Shaping a minibinder for Inscuteable

How does a small helical protein grip a surface that mixes oily side chains with charged ones? On Protein inscuteable homolog, the site includes hydrophobic residues that favor burial, along with acids, bases and amides that need partners once water is displaced. Our binder approaches it with two helices joined by a loop.

Every structure and effect described here comes from comparing computed models, with nothing measured.

Target sequence: MNDEYNLMIDLQVDGILCLADILTDGIHSQATHAEAAAVIAQITSPQLTFTQHLNSFLENMEEIVTALLKLCQEAASGEVFLLASAALANITFLDSKACEMLLQLDAIKILIAACSDKQKVDSPYSRDQVVTVLANLSVLDQCPSEIIQHNGIQILMEMLSEKSPFGNSPETAACEQVQQKAAVTLARLSRDPEVANSAIKLNCTYLSDLIHQRDIIYPLLAKCYFSPLHVN

Starting binder: MSEEQEKELERLLKEEDRLKEELYKRFEKKDKQNDKLMEARKKYGPGSPEFQKEAKKYLEKEEKFNKAFSKVLRVRRKIKEVMER

Modelled complex:
């Protein structure tokens, strides 16, 4: 996979600009847009060593990020949303400038709103990409206020209750990933006292749904140095 | 609850406590590595060897944290099953 993929990208130096053009051109189907997003996700994957292609990608970052977010917003199917959001998750892991740009483009509002649309966010795999993007954005000082403004604390708390089937299926693993990333994201955001207060208030409201996660969440929140008045 | 069920529950509760301690240790290691990763991303950029080195360390620590988290969730499911017998 990696060697053949690297060779294909190396032989088509203009391929990155072509991907950006495909993503922005309305003549193409959403399926074609999603395939371009999948290629971008592979190029930007931190688990792959495609550093030579990454610099070319970064030169076209603004257009690609804008198009991927628009594709998330307009996705007509879960598959389209999954691939577009996976690309954004990889990009936000790699580049703080992309994180800043996504905040300016209202990505938090768009991604939180998508969680209420079962046609778009239809699986634990898609919820995993959303929470990954939120986690990566959370390093920016503006992120806590944006999360609160758009009801994101409630969405993250609901992800802590992500139900999984019995056994060791890939869906079970994906559900556990959603729970884990939601817990970590809430812990990091809770360095902001308003986030910590909101999470504590919602935990009291949703006690029956969160009771089995309570003694994981509160110690993680405490390790992020909450005010003692807000941990209780 | 039978004596055997009570002994099994006590064993699982002790195992849960051990797994939670490992989870907190892995979270601290992952959190400290995340700080190093964010600093490298800001200072050297995503195409740099410095960022790639810290990213590999972060992904390794993240995998260990994920496994520790899953072990806690799974022992809790076993505890729930014993209590519902």
């Amino acid at each position: 996979m990696n060697d053949e993929y690297n060779l294909m990208i190396d032989l088509q130096v203009d391929g990155i600009l072509c991907l950006a053009d495909i993503l922005t051109d309305g003549i193409h189907s959403q399926a074609t847009h999603a395939e371009a997003a999948a290629v971008i996700a592979q190029i930007t994957s931190p688990q792959l060593t495609f550093t030579q292609h990454l610099n070319s990608f970064l030169e076209n970052m603004e257009e690609i990020v804008t198009a991927l977010l628009k594709l998330c917003q307009e996705a007509a199917s879960g598959e389209v949303f999954l691939l577009a959001s996976a690309a954004l998750a990889n990009i936000t892991f790699l580049d703080s400038k992309a994180c800043e740009m996504l905040l300016q483009l209202d990505a938090i509002k768009i991604l939180i709103a998508a969680c209420s649309d079962k046609q778009k966010v239809d699986s634990p795999y898609s919820r995993d990409q959303v929470v990954t993007v939120l986690a990566n954005l959370s390093v920016l000082d503006q992120c806590p206020s944006e999360i609160i403004q758009h009801n994101g604390i409630q969405i993250l708390m609901e992800m802590l209750s992500e139900k999984s089937p019995f056994g060791n299926s890939p869906e079970t693993a994906a559900c556990e990933q959603v729970q884990q990333k939601a817990a970590v994201t809430l812990a990091r955001l809770s360095r902001d006292p308003e986030v910590a207060n909101s999470a504590i208030k919602l935990n009291c409201t949703y006690l029956s749904d969160l009771i089995h996660q309570r003694d994981i969440i509160y110690p993680l929140l405490a390790k992020c140095y909450f005010s003692p008045l807000h941990v209780n | 609850m039978s004596e055997e069920q009570e002994k099994e529950l006590e064993r699982l509760l002790k195992e849960e406590d051990r797994l939670k301690e490992e989870l907190y240790k892995r979270f601290e290691k992952k959190d400290k590595q995340n700080d190093k990763l964010m600093e490298a991303r800001k200072k050297y950029g995503p195409g740099s060897p410095e960022f790639q080195k810290e990213a590999k360390k972060y992904l390794e620590k993240e995998e260990k944290f994920n496994k520790a988290f899953s072990k806690v969730l799974r022992v809790r499911r076993k505890i729930k099953e014993v209590m519902e017998r």

All replacements are in the binder. Each variant is made from, and compared with, the best design so far, called the template.

1. Does F65W/S70K cost us any predicted binding? Binder Phe65 packs against target Gln180 and Val184, while Ser70 hydrogen-bonds to target Glu176. Result: Yes, a great deal, and no reliable pose emerges. Tryptophan may be too bulky, or lysine too long to stand in for serine; the pair cannot separate these explanations.

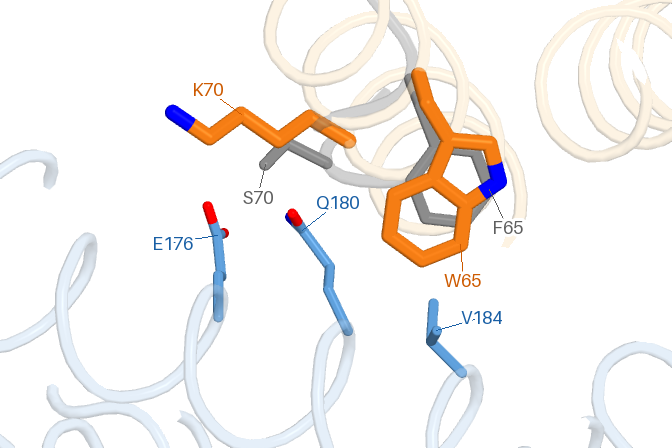
F65W/S70K beside target Glu176, Gln180 and Val184, with old side chains gray, new ones orange and target residues blue. Each close-up shows one of several predicted models, with close polar atoms joined by dashes; the text follows the consensus of the predictions, so the two can differ.

2. What would you anticipate from K20E/G47S/F65V? Binder Lys20 forms a salt bridge with target Asp215, Gly47 grazes target Leu54, and Phe65 rests on target Gln180 and Val184. Result: A large predicted decline, with the binder's placement uncertain. Glutamate facing an aspartate could turn attraction into repulsion, though either other replacement may share the blame.

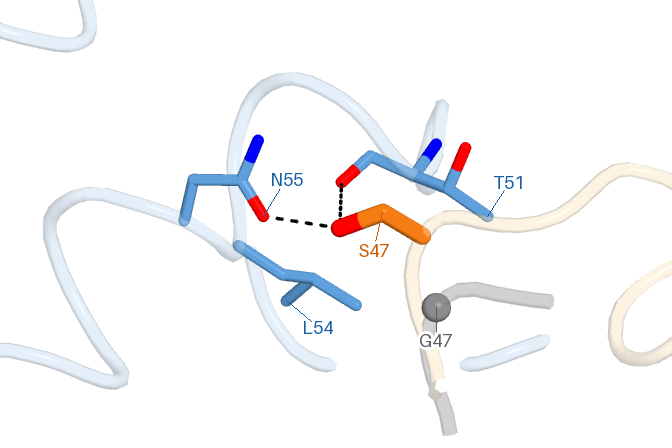
G47S near target Thr51, Leu54 and Asn55.

3. Is R76G neutral for predicted binding? Binder Arg76 hydrogen-bonds to the target's His212 backbone, pairs with its Asp215 and packs on its Ile216. Result: Yes, about neutral, and the template stays. Glycine only brushes His212, and binder Leu23 and Tyr24 each lose a contact too. Arginine's interactions look dispensable here, perhaps because exposed polar contacts compete with water.

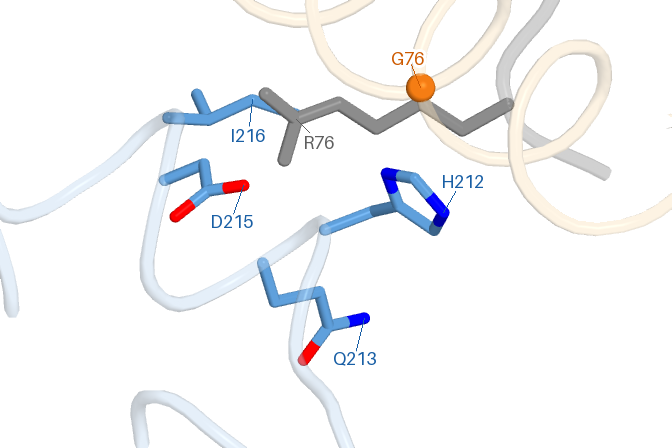
R76G with target His212, Gln213, Asp215 and Ile216.

4. Does D35H cost us anything? Binder Asp35, in the first helix, has no persistent partner on the target. Result: Yes, predicted binding falls sharply, and the model finds no dependable pose. A negative charge is removed, but the contacts do not explain the loss.

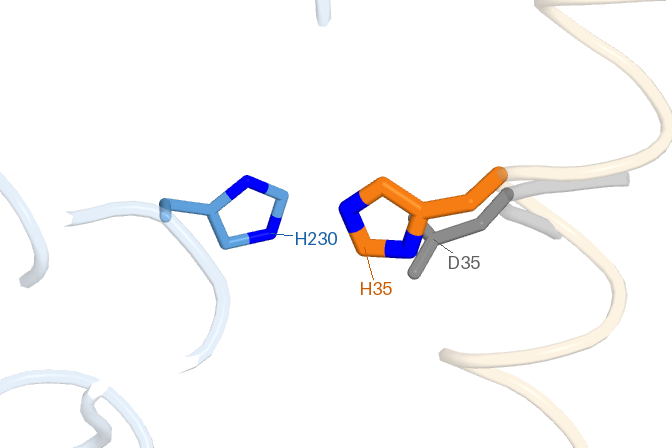
D35H near target His230.

5. If you tried P46L, what would you expect? Pro46, in the binder's loop, nestles against target Leu58 and Leu94. Result: A decline in predicted binding, without a trustworthy pose. Leucine is hydrophobic too, so proline's compact ring or its restraint on the backbone probably matters.

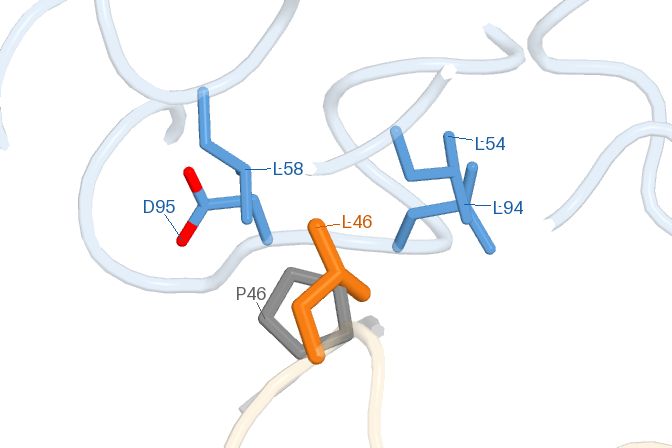
P46L among target Leu54, Leu58, Leu94 and Asp95.

6. Is F65L a neutral change? Phe65, in the binder's second helix, lies against target Gln180 and Val184. Result: No, it is strongly beneficial in the prediction, and this variant becomes the template. Leu65 keeps only the Gln180 contact, and some packing elsewhere disappears, so extra contact is not the explanation. A smaller, flexible side chain may let the helix settle more comfortably. Valine is smaller too, but it favors helices less and was tried only alongside other replacements.

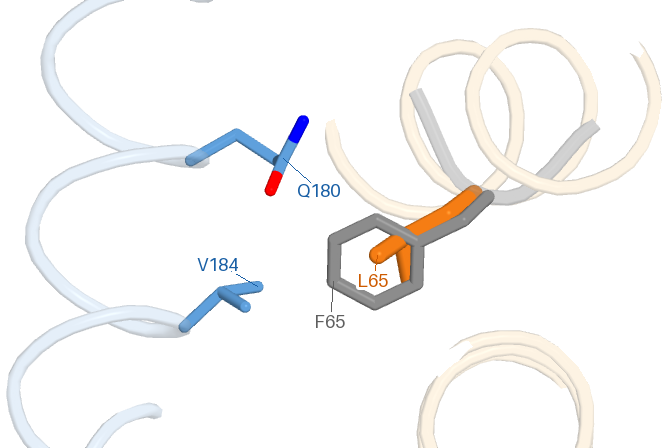
F65L against target Gln180 and Val184.

7. Does Y24W/Y58W/R77P carry a cost? Binder Tyr24 hydrogen-bonds to the target's Asp215 backbone and packs on its Pro219 and Lys223. Tyr58 touches target Phe93, and Arg77 pairs with target Glu176. Result: No cost; predicted binding holds, and the template is unchanged. Both tryptophans preserve the packing, while the hydrogen bond and salt bridge vanish. Proline usually disrupts helices but may be tolerated this near the chain's end.

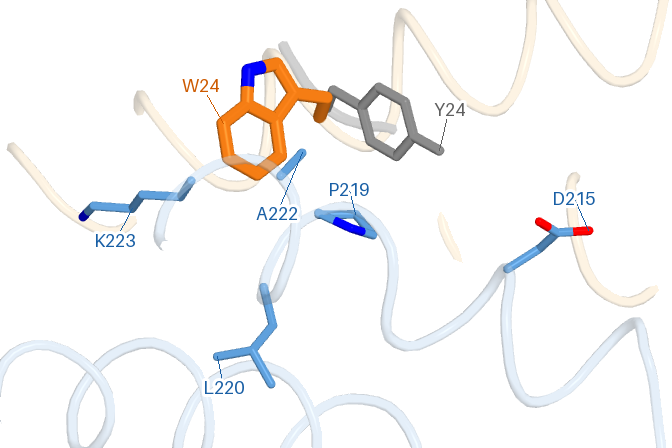
Y24W with target Asp215, Pro219, Leu220, Ala222 and Lys223.

8. What outcome would you anticipate for P46V? The binder's loop proline still sits against target Leu58 and Leu94. Result: A steep predicted decline, with no convincing pose. Valine is close to proline in size, so this loss, together with leucine's, suggests that the ring's shape or its hold on the loop is what counts.

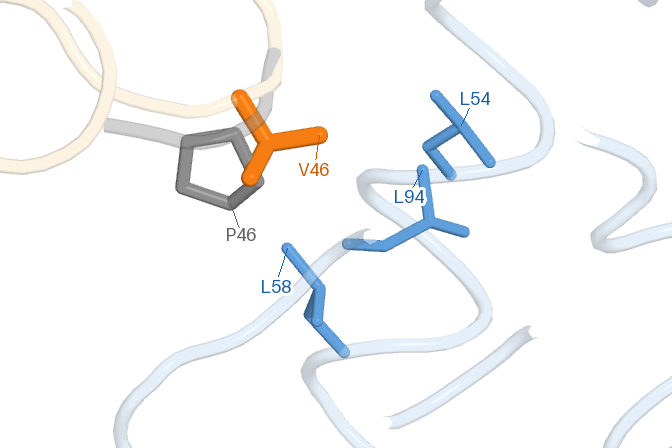
P46V beside target Leu54, Leu58 and Leu94.

9. Is N34H/D35H neutral? Binder Asn34 packs against target Arg188, and in this template Asp35 forms a salt bridge with target Arg191. Result: No, it improves predicted binding, and both replacements are carried forward. His34 stays against Arg188, while His35 has no lasting partner. Binder Tyr58 gains a hydrogen bond to Arg188, although Asp31 loses its bridge to Arg191. A histidine ring may suit arginine's flat end, but neither replacement can be credited alone. D35H fared badly on the starting design, so context apparently matters.

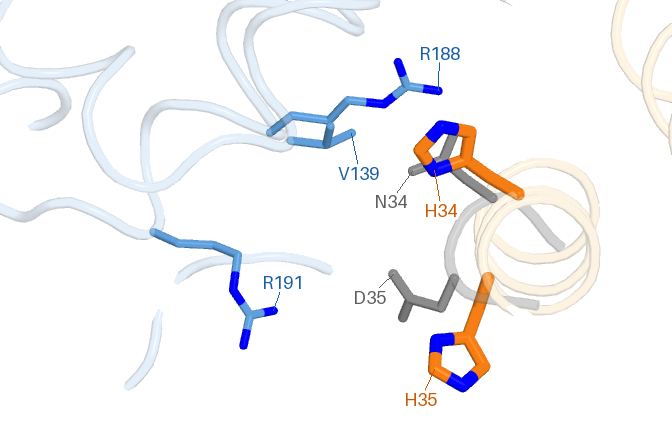
N34H/D35H near target Val139, Arg188 and Arg191.

10. Does L73S cost us binding? Leu73, in the binder's second helix, packs against target Glu176. Result: Yes, the predicted loss is large, and the pose becomes unreliable. Glutamate has a nonpolar stem that leucine can cover; serine is probably too short and polar for that, and supports a helix less well.

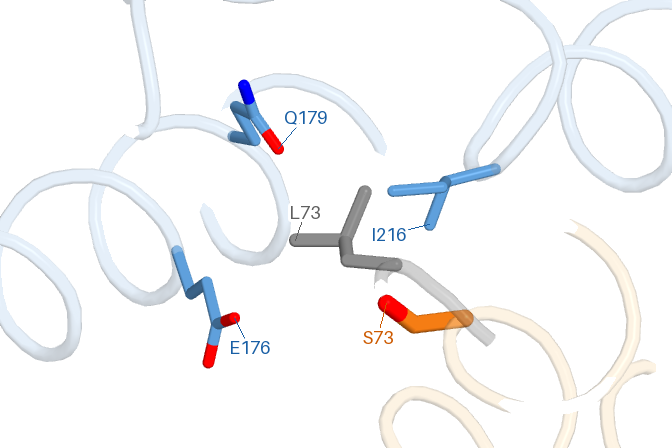
L73S with target Glu176, Gln179 and Ile216.

11. What would you expect from E16Y/E28D/M38L? Binder Glu16 sits near the like-charged target Asp215, Glu28 has no regular partner, and Met38 just reaches target Val139. Result: An improvement in predicted binding, giving a new template. Tyr16 packs against Asp215 and hydrogen-bonds to it, Asp28 forms a salt bridge with target Lys223, and Leu38 packs on Val139. Binder Arg76 loses its hold on target Asp215 and Ile216. Relieved repulsion, charge pairing and closer packing are all plausible contributors, and none is tested separately.

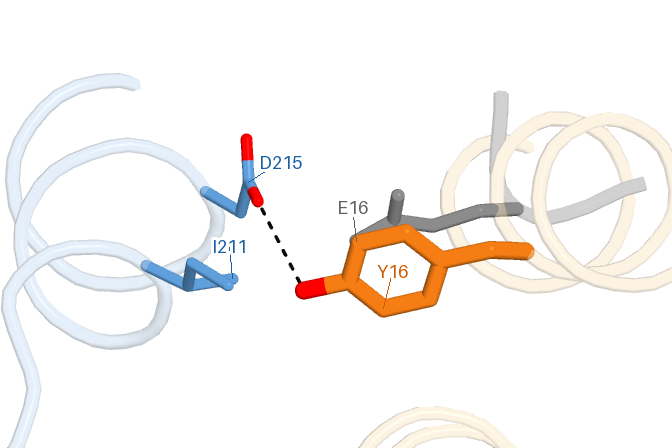
E16Y beside target Ile211 and Asp215.

12. Is F51Y/F69S a neutral change? Binder Phe51 packs on target Phe93 and Leu94, while Phe69 lies across target Gln179, Gln180 and Ile216. Result: No, it is highly detrimental in the prediction, leaving no credible pose. Serine probably leaves a gap where the ring was, though tyrosine's added hydroxyl could also be unwelcome on a hydrophobic patch.

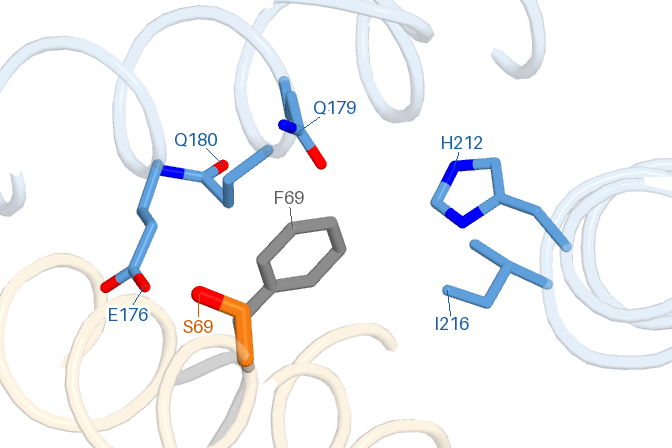
F69S, laid onto the template's pose, with target Glu176, Gln179, Gln180, His212 and Ile216.

13. Does Y24F cost us anything? Binder Tyr24 hydrogen-bonds to the backbone of target Asp215 and rests on target Pro219. Result: No cost; modelled binding holds, and the template keeps tyrosine. Phe24 packs on target Pro219 and Leu220. As with tryptophan earlier, an aromatic ring seems sufficient without the hydroxyl.

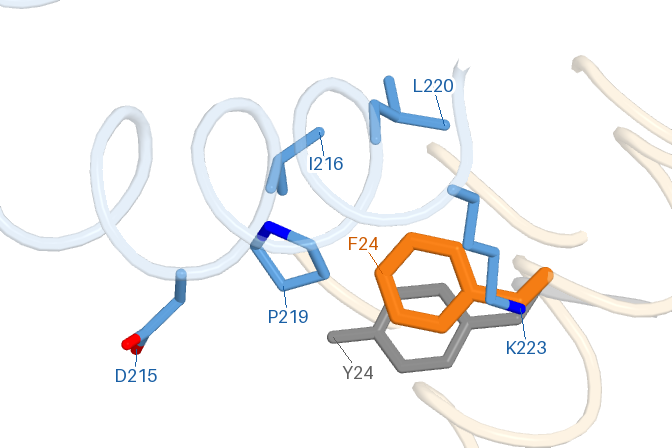
Y24F with target Asp215, Ile216, Pro219, Leu220 and Lys223.

14. What would you anticipate from Y24F/L59F/K78E? Binder Tyr24 again meets target Asp215 and Pro219, Leu59 packs on target Pro46 and Gln47, and Lys78 has no stable partner. Result: Essentially no predicted change, so the template stands. Phe24 packs as in the previous variant, Phe59 adds target Phe93 to leucine's contacts, and Glu78 stays unengaged. The extra aromatic contact brings no evident gain in this combination.

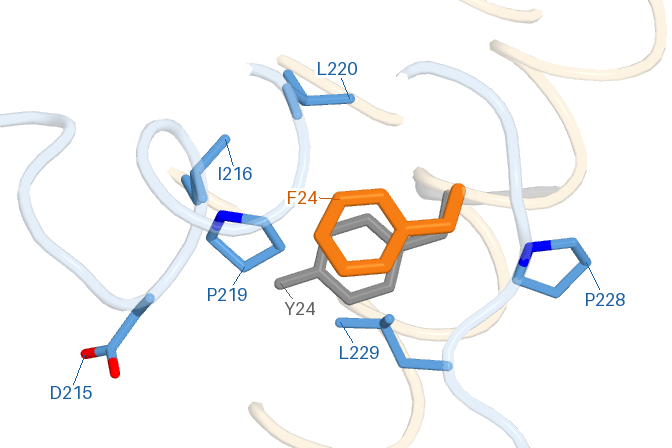
Y24F with target Asp215, Ile216, Pro219, Leu220, Pro228 and Leu229.

15. Is F27W neutral? Phe27, in the binder's first helix, packs against target Val184 and Leu220. Result: No, it is predicted to be detrimental. Trp27 keeps both contacts and adds target Ala183 and Ala187. Binder Arg77 gains a bridge to target Glu176, but Tyr16 loses its hydrogen bond to target Asp215. The larger ring may nudge the helix out of its preferred position.

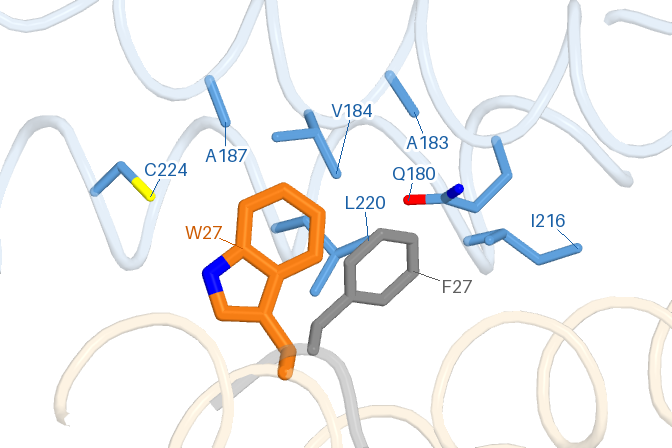
F27W among target Gln180, Ala183, Val184, Ala187, Ile216, Leu220 and Cys224.

16. Does E39A cost us binding? Glu39, in the binder's first helix, makes no sustained target contact. Result: No cost; predicted binding holds, and the template stays. Alanine makes no steady contact either, which probably explains the tolerance, although binder Asp28 stops packing on target Lys223.

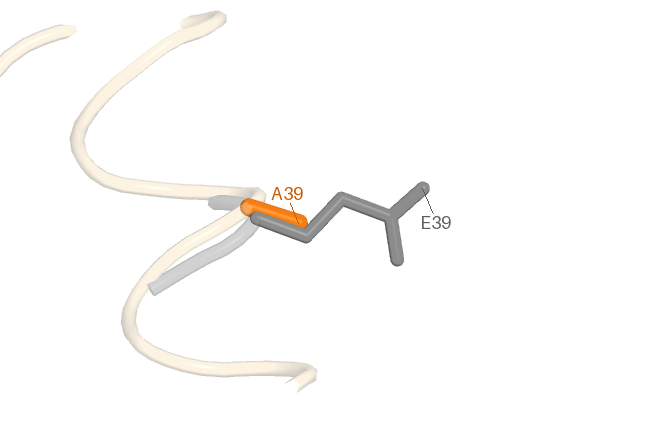
E39A, with no target residue close enough to draw.

17. If you tried V72A, what would you expect? Binder Val72 touched target Ile216 in the starting design but has no consistent partner in this template. Result: Essentially no predicted change, and valine is retained. Ala72 is also unengaged. Binder Tyr16 loses its hydrogen bond and Asp28 its packing, suggesting that neither contact is decisive.

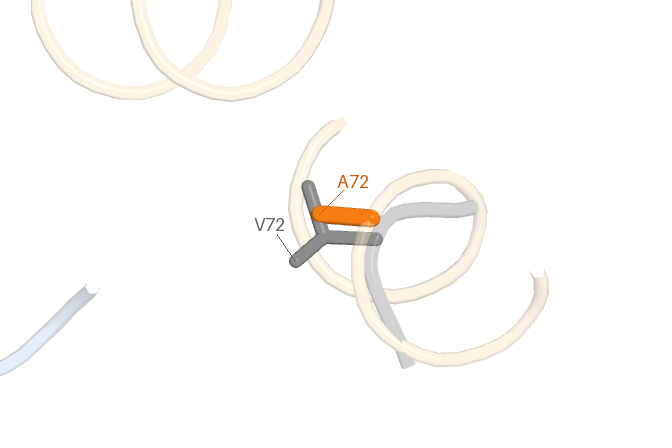
V72A, with no target residue near enough to show.

The best design overall is variant 11, carrying E16Y/E28D/N34H/D35H/M38L/F65L. Its modelled interface is confident, and it is predicted to bind far better than the start.

Final binder: MSEEQEKELERLLKEYDRLKEELYKRFDKKDKQHHKLLEARKKYGPGSPEFQKEAKKYLEKEEKLNKAFSKVLRVRRKIKEVMER

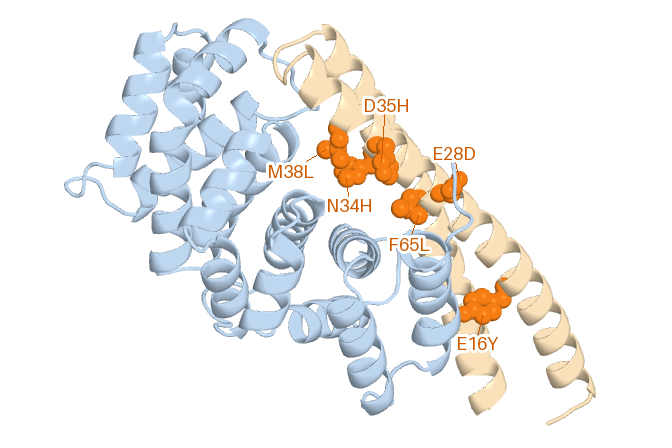
The final complex, with the target pale blue, the binder pale orange and side chains that differ from the start as orange spheres.

What does this target want? Above all, the predictions favor well-fitted nonpolar side chains: binder Pro46 against target Leu58 and Leu94, Phe27 against Val184 and Leu220, Leu65 against Gln180, and Leu73 against Glu176. Binder Phe51 and Phe69 also look worth keeping, though they were changed only together. Position 24 accepts any of the aromatic rings tried.

Around that packing, the favored design places binder Tyr16 and Lys20 by target Asp215, Asp28 by target Lys223, His34 by target Arg188 and Leu38 by target Val139, with their individual worth unresolved. Binder positions 39, 72 and 76 appear forgiving.

The predictions argue against swapping the loop proline for leucine or valine, enlarging Phe27, or shrinking Leu73 to serine. More tentatively, they discourage serine at 69 and acidic side chains facing target Asp215.